Scientist: The target is gluconokinase from Microcella, possibly just one domain of it.

Target sequence: MPDRPSLVLMGVSAAGKTVVGRDAAARAGVVFLDADDLHPAANVAKMAAGHPLDDADRAPWLDAVGAALRDHRPCVMACSALKRSYRARLRELAPGTLFALLDVPRTVLEGRLARRQGHYMPASLLDSQLATLESPAQGELVTVLDGERSIPQLAQEVADLLPVPASPDVA

Starting binder sequence: SEEELEEVKKEVKFYFRLMIDLWTHIGEDGSEEEKELAKKVEKKYLKYVKIYEELTGSDDLSFIHD

Folding the sequences together gives this model.
């Protein structure tokens, strides 16, 4: 059994989960996955038709994310995981998984979104995501990272959360 | 052009992931304002998908997962 756990990298939109996560995975020599890619086709179709998901729709998605965390261990997984219940479920499905949060100040997020598309991402959208983000519960193990740091610094910090692998030398 | 295609692919990926993130979390009990914002994001996604399909002649969106 490999000793290295998988890691879930969390953050709201524009926090940099994907770009930081890819770089961190490369540095740690592990695969990068994105939870958004793991929705069942029915969920993607429903969302593309403009319909929100309900809890029954999310259950198989969380199951797929949990399975990927086990099956591709060790990996870095970008996942919003904004609600404590999502994090709790993933911990049940993939025990030992590490969680890290990119903590980016609101003003920085607003600036990133403004540069991307002007006003297409209004402050009310960030408000919705930030209000949905449930802080780590007391005793919940989440490493909080200063999201104002540069992408290479954050990627190294995330990679450093993963234990150094045992020697590949099996002689 | 290859530069133009790559920029369109970046926009498709961006709006796809934003749309998925929003609809995953907003839910049916979200406010009408939240739902309207998510629908605006979906319209942006579909716009760039159409541009991609016109540029390539293909409806193969597998690059989203790269």
């Amino acid at each position: 059994m490999p000793d290295r756990p998988s890691l879930v990298l969390m953050g709201v939109s524009a926090a940099g989960k994907t770009v930081v996560g890819r770089d961190a995975a490369a540095r740690a020599g592990v695969v990068f996955l994105d939870a958004d890619d793991l929705h069942p086709a029915a969920n993607v179709a429903k969302m593309a038709a403009g319909h929100p998901l309900d809890d029954a729709d999310r259950a198989p998605w969380l199951d797929a994310v949990g399975a990927a965390l086990r099956d591709h261990r060790p990996c870095v997984m970008a996942c919003s995981a904004l609600k404590r219940s999502y994090r709790a479920r993933l911990r049940e499905l993939a025990p030992g998984t590490l969680f890290a949060l990119l903590d980016v100040p609101r003003t920085v997020l607003e600036g990133r979104l403004a540069r991307r598309q002007g006003h297409y991402m209004p402050a009310s959208l960030l408000d919705s995501q930030l209000a949905t983000l449930e802080s780590p519960a007391q005793g919940e193990l989440v490493t909080v990272l200063d999201g104002e740091r540069s992408i290479p610094q954050l990627a190294q910090e995330v990679a450093d959360l993963l234990p150094v692998p045992a020697s590949p030398d099996v002689a | 052009s290859e530069e133009e295609l790559e920029e369109v692919k970046k926009e498709v990926k961006f709006y796809f992931r934003l749309m998925i993130d929003l609809w995953t979390h907003i839910g049916e009990d979200g406010s009408e304002e939240e739902k309207e914002l998510a629908k605006k994001v979906e319209k942006k996604y579909l716009k760039y998908v159409k541009i991609y399909e016109e540029l390539t002649g293909s409806d193969d969106l597998s690059f989203i997962h790269d």

Colleague: Every structure and effect on binding here is a computed estimate, not a measurement.

Scientist: If the binder had T to P at position 24, would it lose grip?

Colleague: Yes, its predicted grip loosens. Neither version docks convincingly, so contacts cannot explain it, though proline may disrupt the first helix. The starting design remains the template.

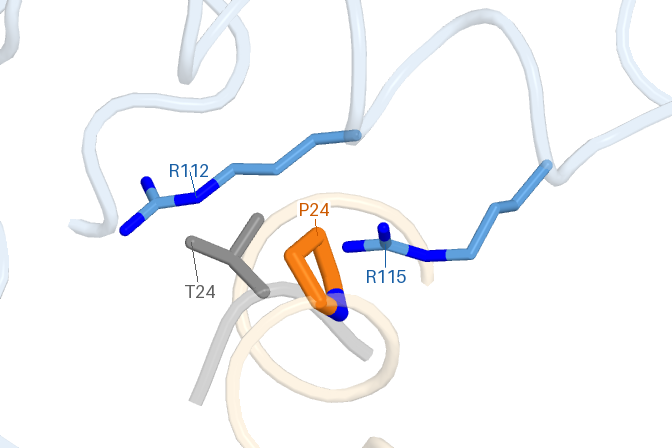
T to P at position 24 near target R112 and R115, with the old binder overlaid on the new pose: old side chain gray, new orange, target residues blue. The close-ups each come from a single predicted structure, whose polar contacts are dashed; only those that persist from model to model count as bonds in the text.

Scientist: With L to A at position 22, W to F at 23 and Y to H at 48, should we expect improvement?

Colleague: Yes, improvement is expected, and this becomes the template. A credible pose appears, with binder F23 against target M47, G50, H51 and P52, its backbone hydrogen-bonding to target L53. Binder A22 grazes target L125, while binder H48 makes no lasting contact. This design alone cannot apportion the credit.

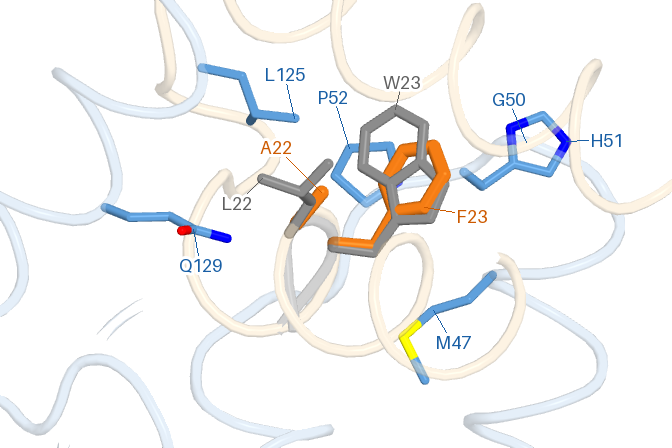
W to F at position 23 and L to A at 22, with target M47, G50, H51, P52 and L125.

Scientist: Summarise the consequence of A to L at position 22.

Colleague: Greatly reduced binding is predicted, so we keep alanine. The light touch on target L125 gives way to an uncertain pose, suggesting that removing leucine mattered in the previous design.

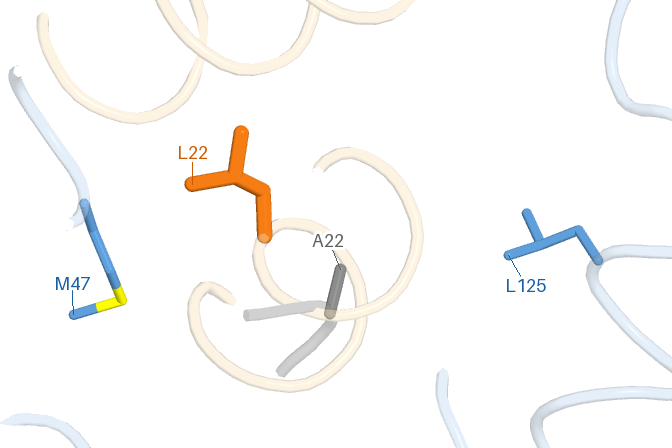
A to L at position 22, with target M47 and L125.

Scientist: Up, down or flat for Y to S at position 15, L to H at 18 and H to I at 25?

Colleague: Down, in the prediction, and the template stands. Binder Y15 brushes target Y120, L18 rests on target M121, and H25 on target Y86. With the substitutions, no reliable pose remains. Losing nonpolar surface at 15 and 18 could hurt, but any of the three may be responsible.

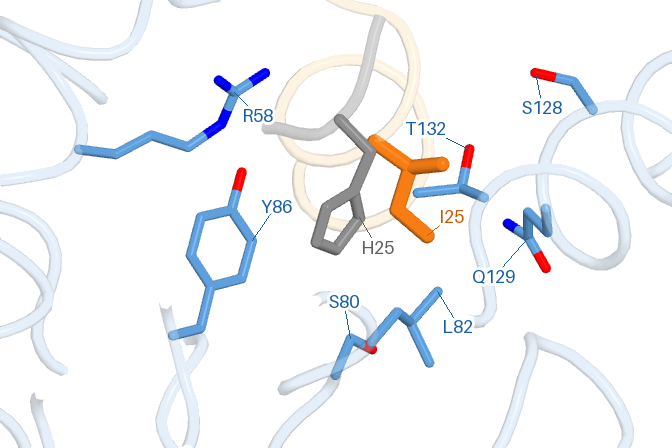
H to I at position 25, with target residues including L82, Y86 and T132.

Scientist: Suppose we introduce F to W at position 23. What happens?

Colleague: Predicted binding decreases, so phenylalanine stays. Its fit against target M47 and G50 to P52 is replaced by doubtful docking. The contacts don't reveal why tryptophan fares worse in this template.

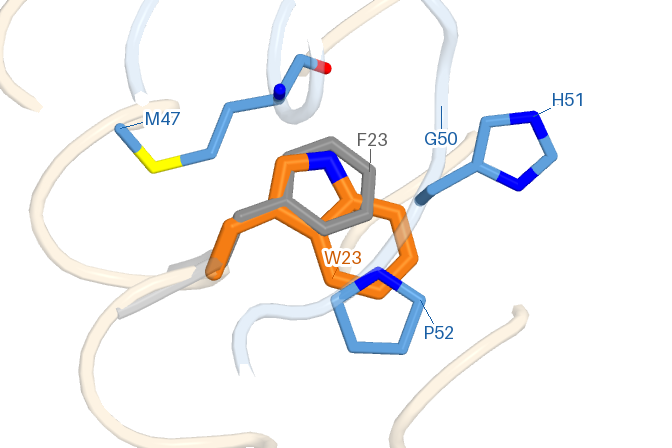
F to W at position 23, with target M47, G50, H51 and P52.

Scientist: Would K to D at position 44 loosen the grip?

Colleague: No, the modelled grip is about the same, and the template is unchanged. The lysine, in the second helix, lies against target Y120. The shorter aspartate loses that contact, while binder F14 picks up target R116. The lysine's contribution seems dispensable.

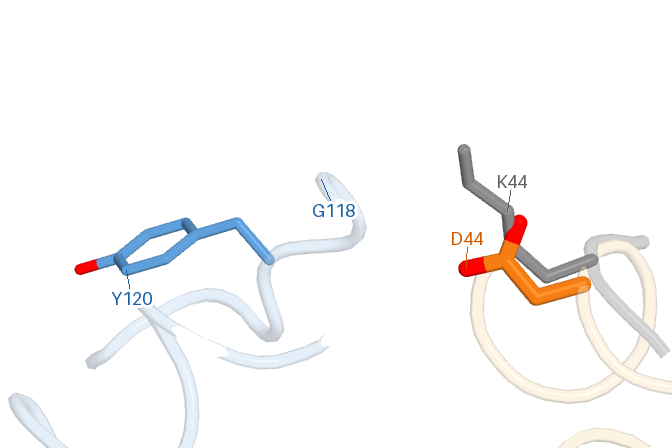
K to D at position 44, with target G118 and Y120.

Scientist: Should L to I at position 37 improve the binder?

Colleague: No, expect no meaningful change, so leucine stays. Isoleucine drops target S124 but still covers P122 and L125, a nonpolar patch that apparently accepts either shape.

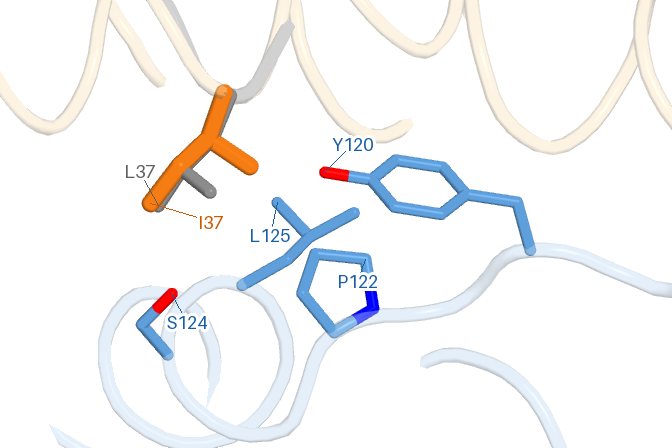
L to I at position 37, with target P122, S124 and L125.

Scientist: What follows from E to N at position 11, T to A at 24 and E to Q at 28?

Colleague: Much weaker predicted binding, and none is kept. In the template, binder E11 and E28 form salt bridges with target R116 and K46 respectively, though E28 also sits near the like-charged target D54. Binder T24 hydrogen-bonds to target H39 and nestles against W61. Removing the charges and hydroxyl together leaves no trustworthy pose, and their effects cannot be separated.

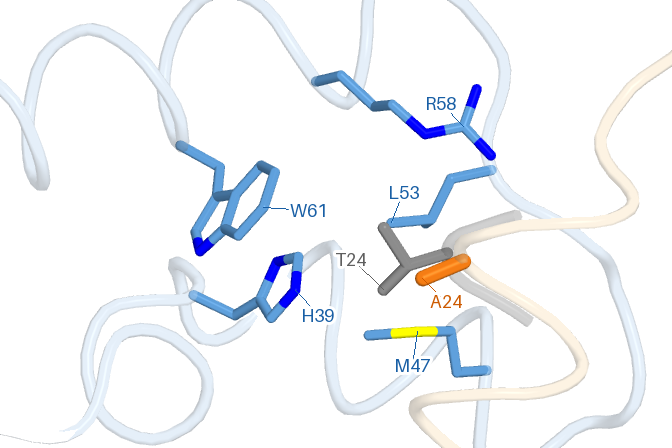
T to A at position 24, with target H39, R58 and W61.

Scientist: Which way does F to H at position 23 move binding?

Colleague: Down, by prediction, so phenylalanine remains. The docking becomes unreliable. Histidine is smaller and more polar, and may cover the target surface from M47 to P52 less well.

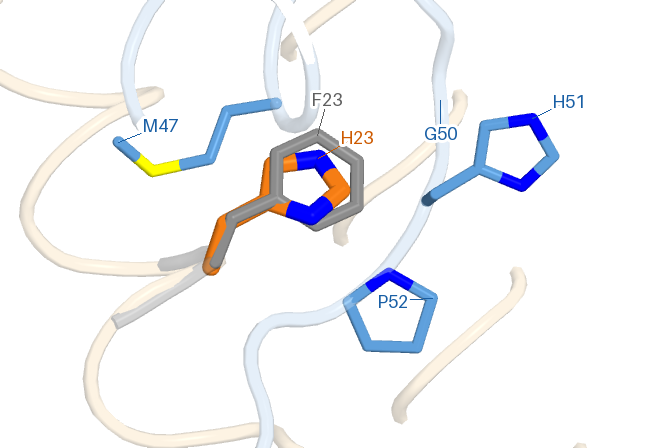
F to H at position 23, with target M47, G50, H51 and P52.

Scientist: What happens with E to S at position 42?

Colleague: Predicted binding increases greatly, giving a new template. Glutamate lies against target A48 and G50. Serine keeps A48 and hydrogen-bonds to the backbone of target M47. Binder Y45 and L46 also reach target A48, and binder E11 bonds to target H119. The short side chain probably lets the second helix settle closer.

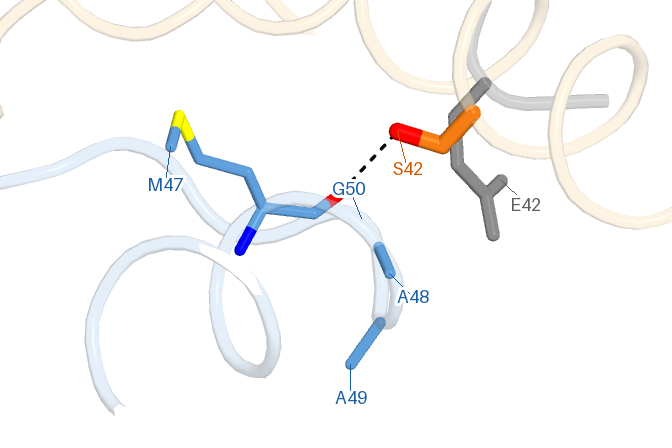
E to S at position 42, with target M47, A48 and G50.

Scientist: Would the binder lose grip with Y to G at position 45?

Colleague: Yes, its computed grip loosens sharply, so tyrosine stays. Glycine loses target A48, as does binder S42, while binder K40 and V41 leave target Y120. Removing the ring and making the backbone more flexible may unseat the second helix.

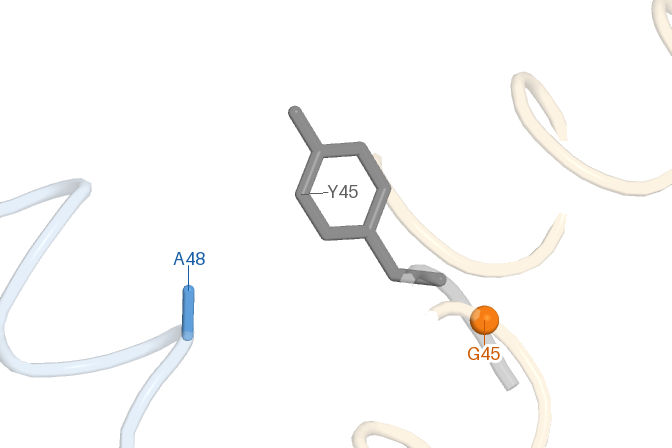
Y to G at position 45, with target A48.

Scientist: Should we expect improvement from F to W at position 23 on this template?

Colleague: Yes, improvement is expected, and this is the new template. Tryptophan covers the same target residues as phenylalanine and adds a hydrogen bond to the M47 backbone, presumably through its ring NH. Binder K35 loses target P52. The same substitution fared worse before binder S42 arrived, so serine may create a fit that tryptophan can exploit.

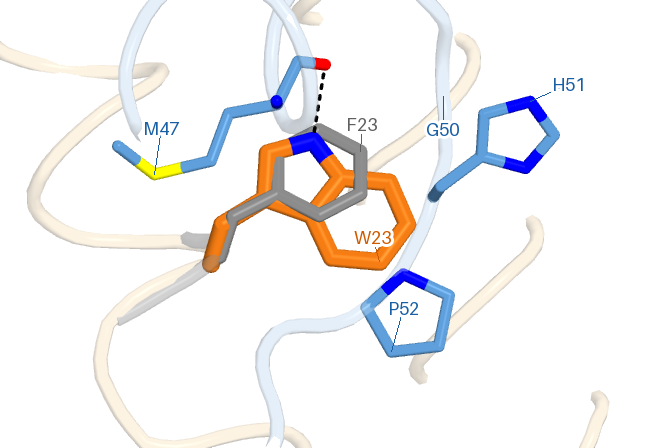
F to W at position 23, with target M47, G50, H51 and P52.

Scientist: Summarise the effect of E to I at position 34.

Colleague: Essentially unaltered predicted binding, so glutamate stays. A hydrogen bond to target S128 is traded for packing on S124 and S128. Binder L37 gains target P122, while binder L18 loses target L125. These exchanges seem to balance.

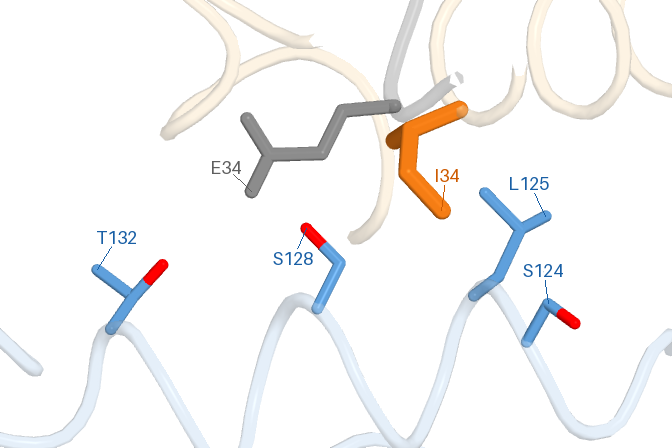
E to I at position 34, with target S124 and S128.

Scientist: Up, down or flat for S to I at position 42?

Colleague: Far down in the prediction, and we keep serine. Isoleucine touches target A48 but has no hydroxyl for the M47 backbone. Binder Y45 and L46 lose target A48, and binder M19 loses target M47. Like glutamate, it is probably too bulky here.

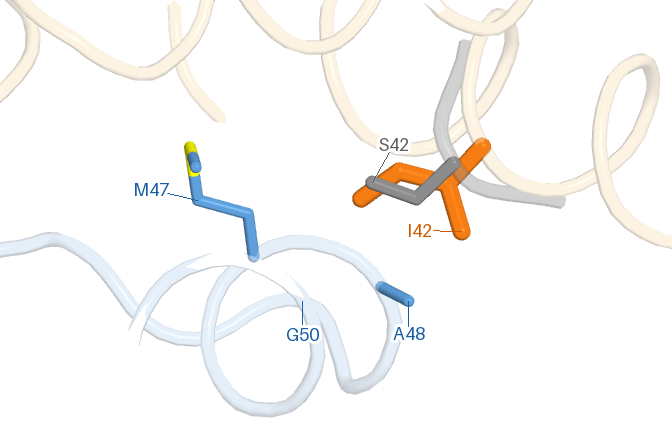
S to I at position 42, with target M47, A48 and G50.

Scientist: Suppose we combine L to M at position 18, D to F at 21 and L to F at 37?

Colleague: Predicted binding decreases, and the template stands. Binder D21 gives up a hydrogen bond to target S13 and a salt bridge to K17 for packing on V12, S13, S80 and Q129. Binder M18 keeps target M121 but not L125, and binder F37 shifts toward target M121 and P122. Binder Y15 and K40 lose target Y120. The new packing may not repay these losses, though no single substitution can be blamed.

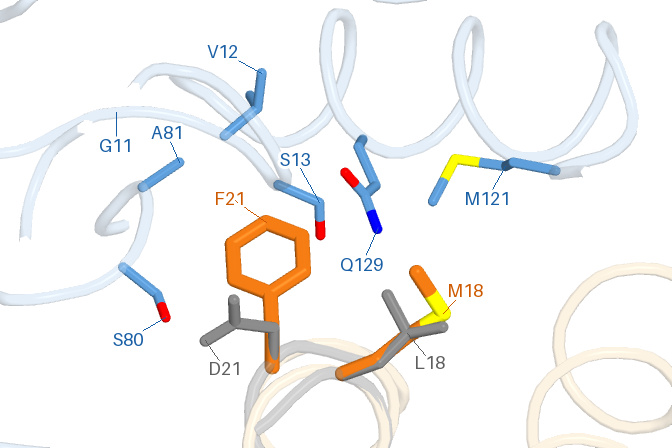
D to F at position 21 and L to M at 18, with target V12, S13, S80, M121 and Q129.

Scientist: Would A to I at position 22 cost any grip?

Colleague: No, the modelled grip hardly changes, so alanine stays. Alanine only skims target L125 and Q129. Isoleucine makes fuller contact with L125, but binder L18 loses it. Size alone therefore doesn't explain leucine's earlier result, which also came on a different template.

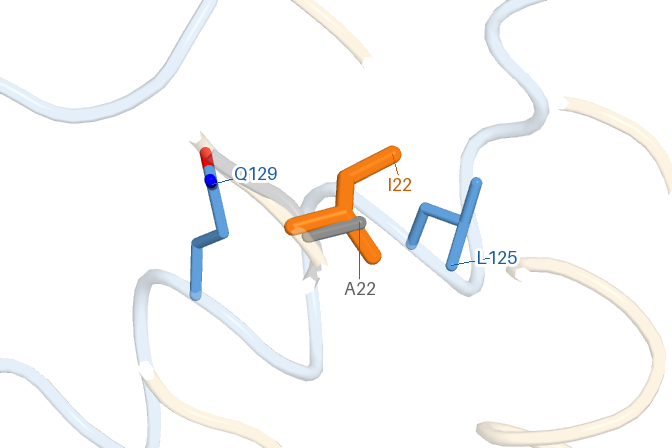
A to I at position 22, with target L125 and Q129.

Scientist: Should F to M at position 14, W to F at 23 and I to H at 26 improve things?

Colleague: No, expect a decline, leaving the template as it is. Binder residue 14 moves from target H119 to Y120. Binder H26 bonds to target S128 and T132, replacing a backbone pairing with target L53. Binder E11 and Y15 lose their hydrogen bonds to target H119 and Y120, and F23 lacks tryptophan's bond to target M47. That last loss fits the earlier comparison, but the other substitutions may contribute.

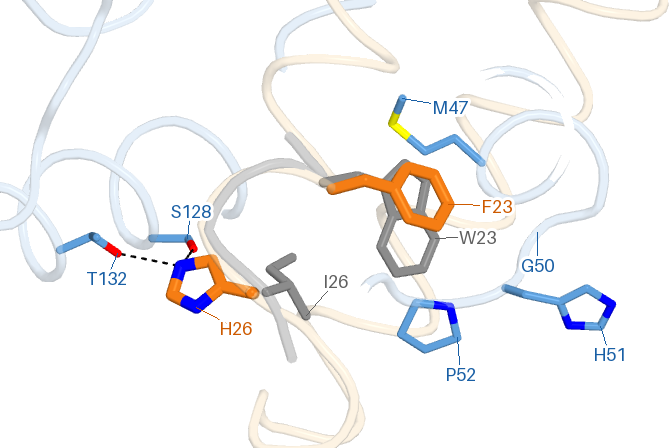
W to F at position 23 and I to H at 26, with target M47, G50, H51, P52, S128 and T132.

Scientist: Which design is best overall?

Colleague: The template with A22, S42, H48 and the restored W23. It is predicted to bind far better than the start, with a confident interface.

Final sequence: SEEELEEVKKEVKFYFRLMIDAWTHIGEDGSEEEKELAKKVSKKYLKHVKIYEELTGSDDLSFIHD

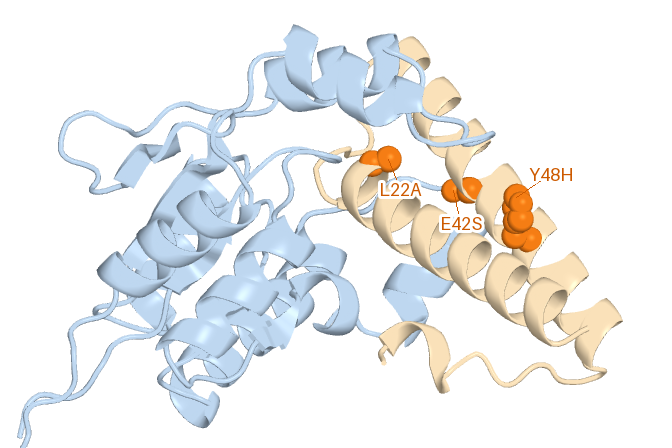
The final complex, target pale blue and binder pale orange, with side chains that differ from the start as orange spheres.

Scientist: What does this target want from a binder?

Colleague: The predictions favor a snug fit around target M47 to P52. That means small, hydrogen-bonding serine at binder position 42, tryptophan at 23 once that serine is present, and tyrosine at 45 against target A48. Alanine suffices at 22.

They also favor keeping binder F14, Y15 and L18 as nonpolar cover along target H119 to M121, acidic D21 by target K17, and T24's hydroxyl by target H39, although the evidence there comes mainly from combined substitutions. Binder R17, never varied, pairs with target D34 and D37.

Binder positions 34, 37 and 44 tolerate the single substitutions tried. The predictions argue against bulk at 42, glycine at 45, leucine at 22, histidine at 23 and proline at 24.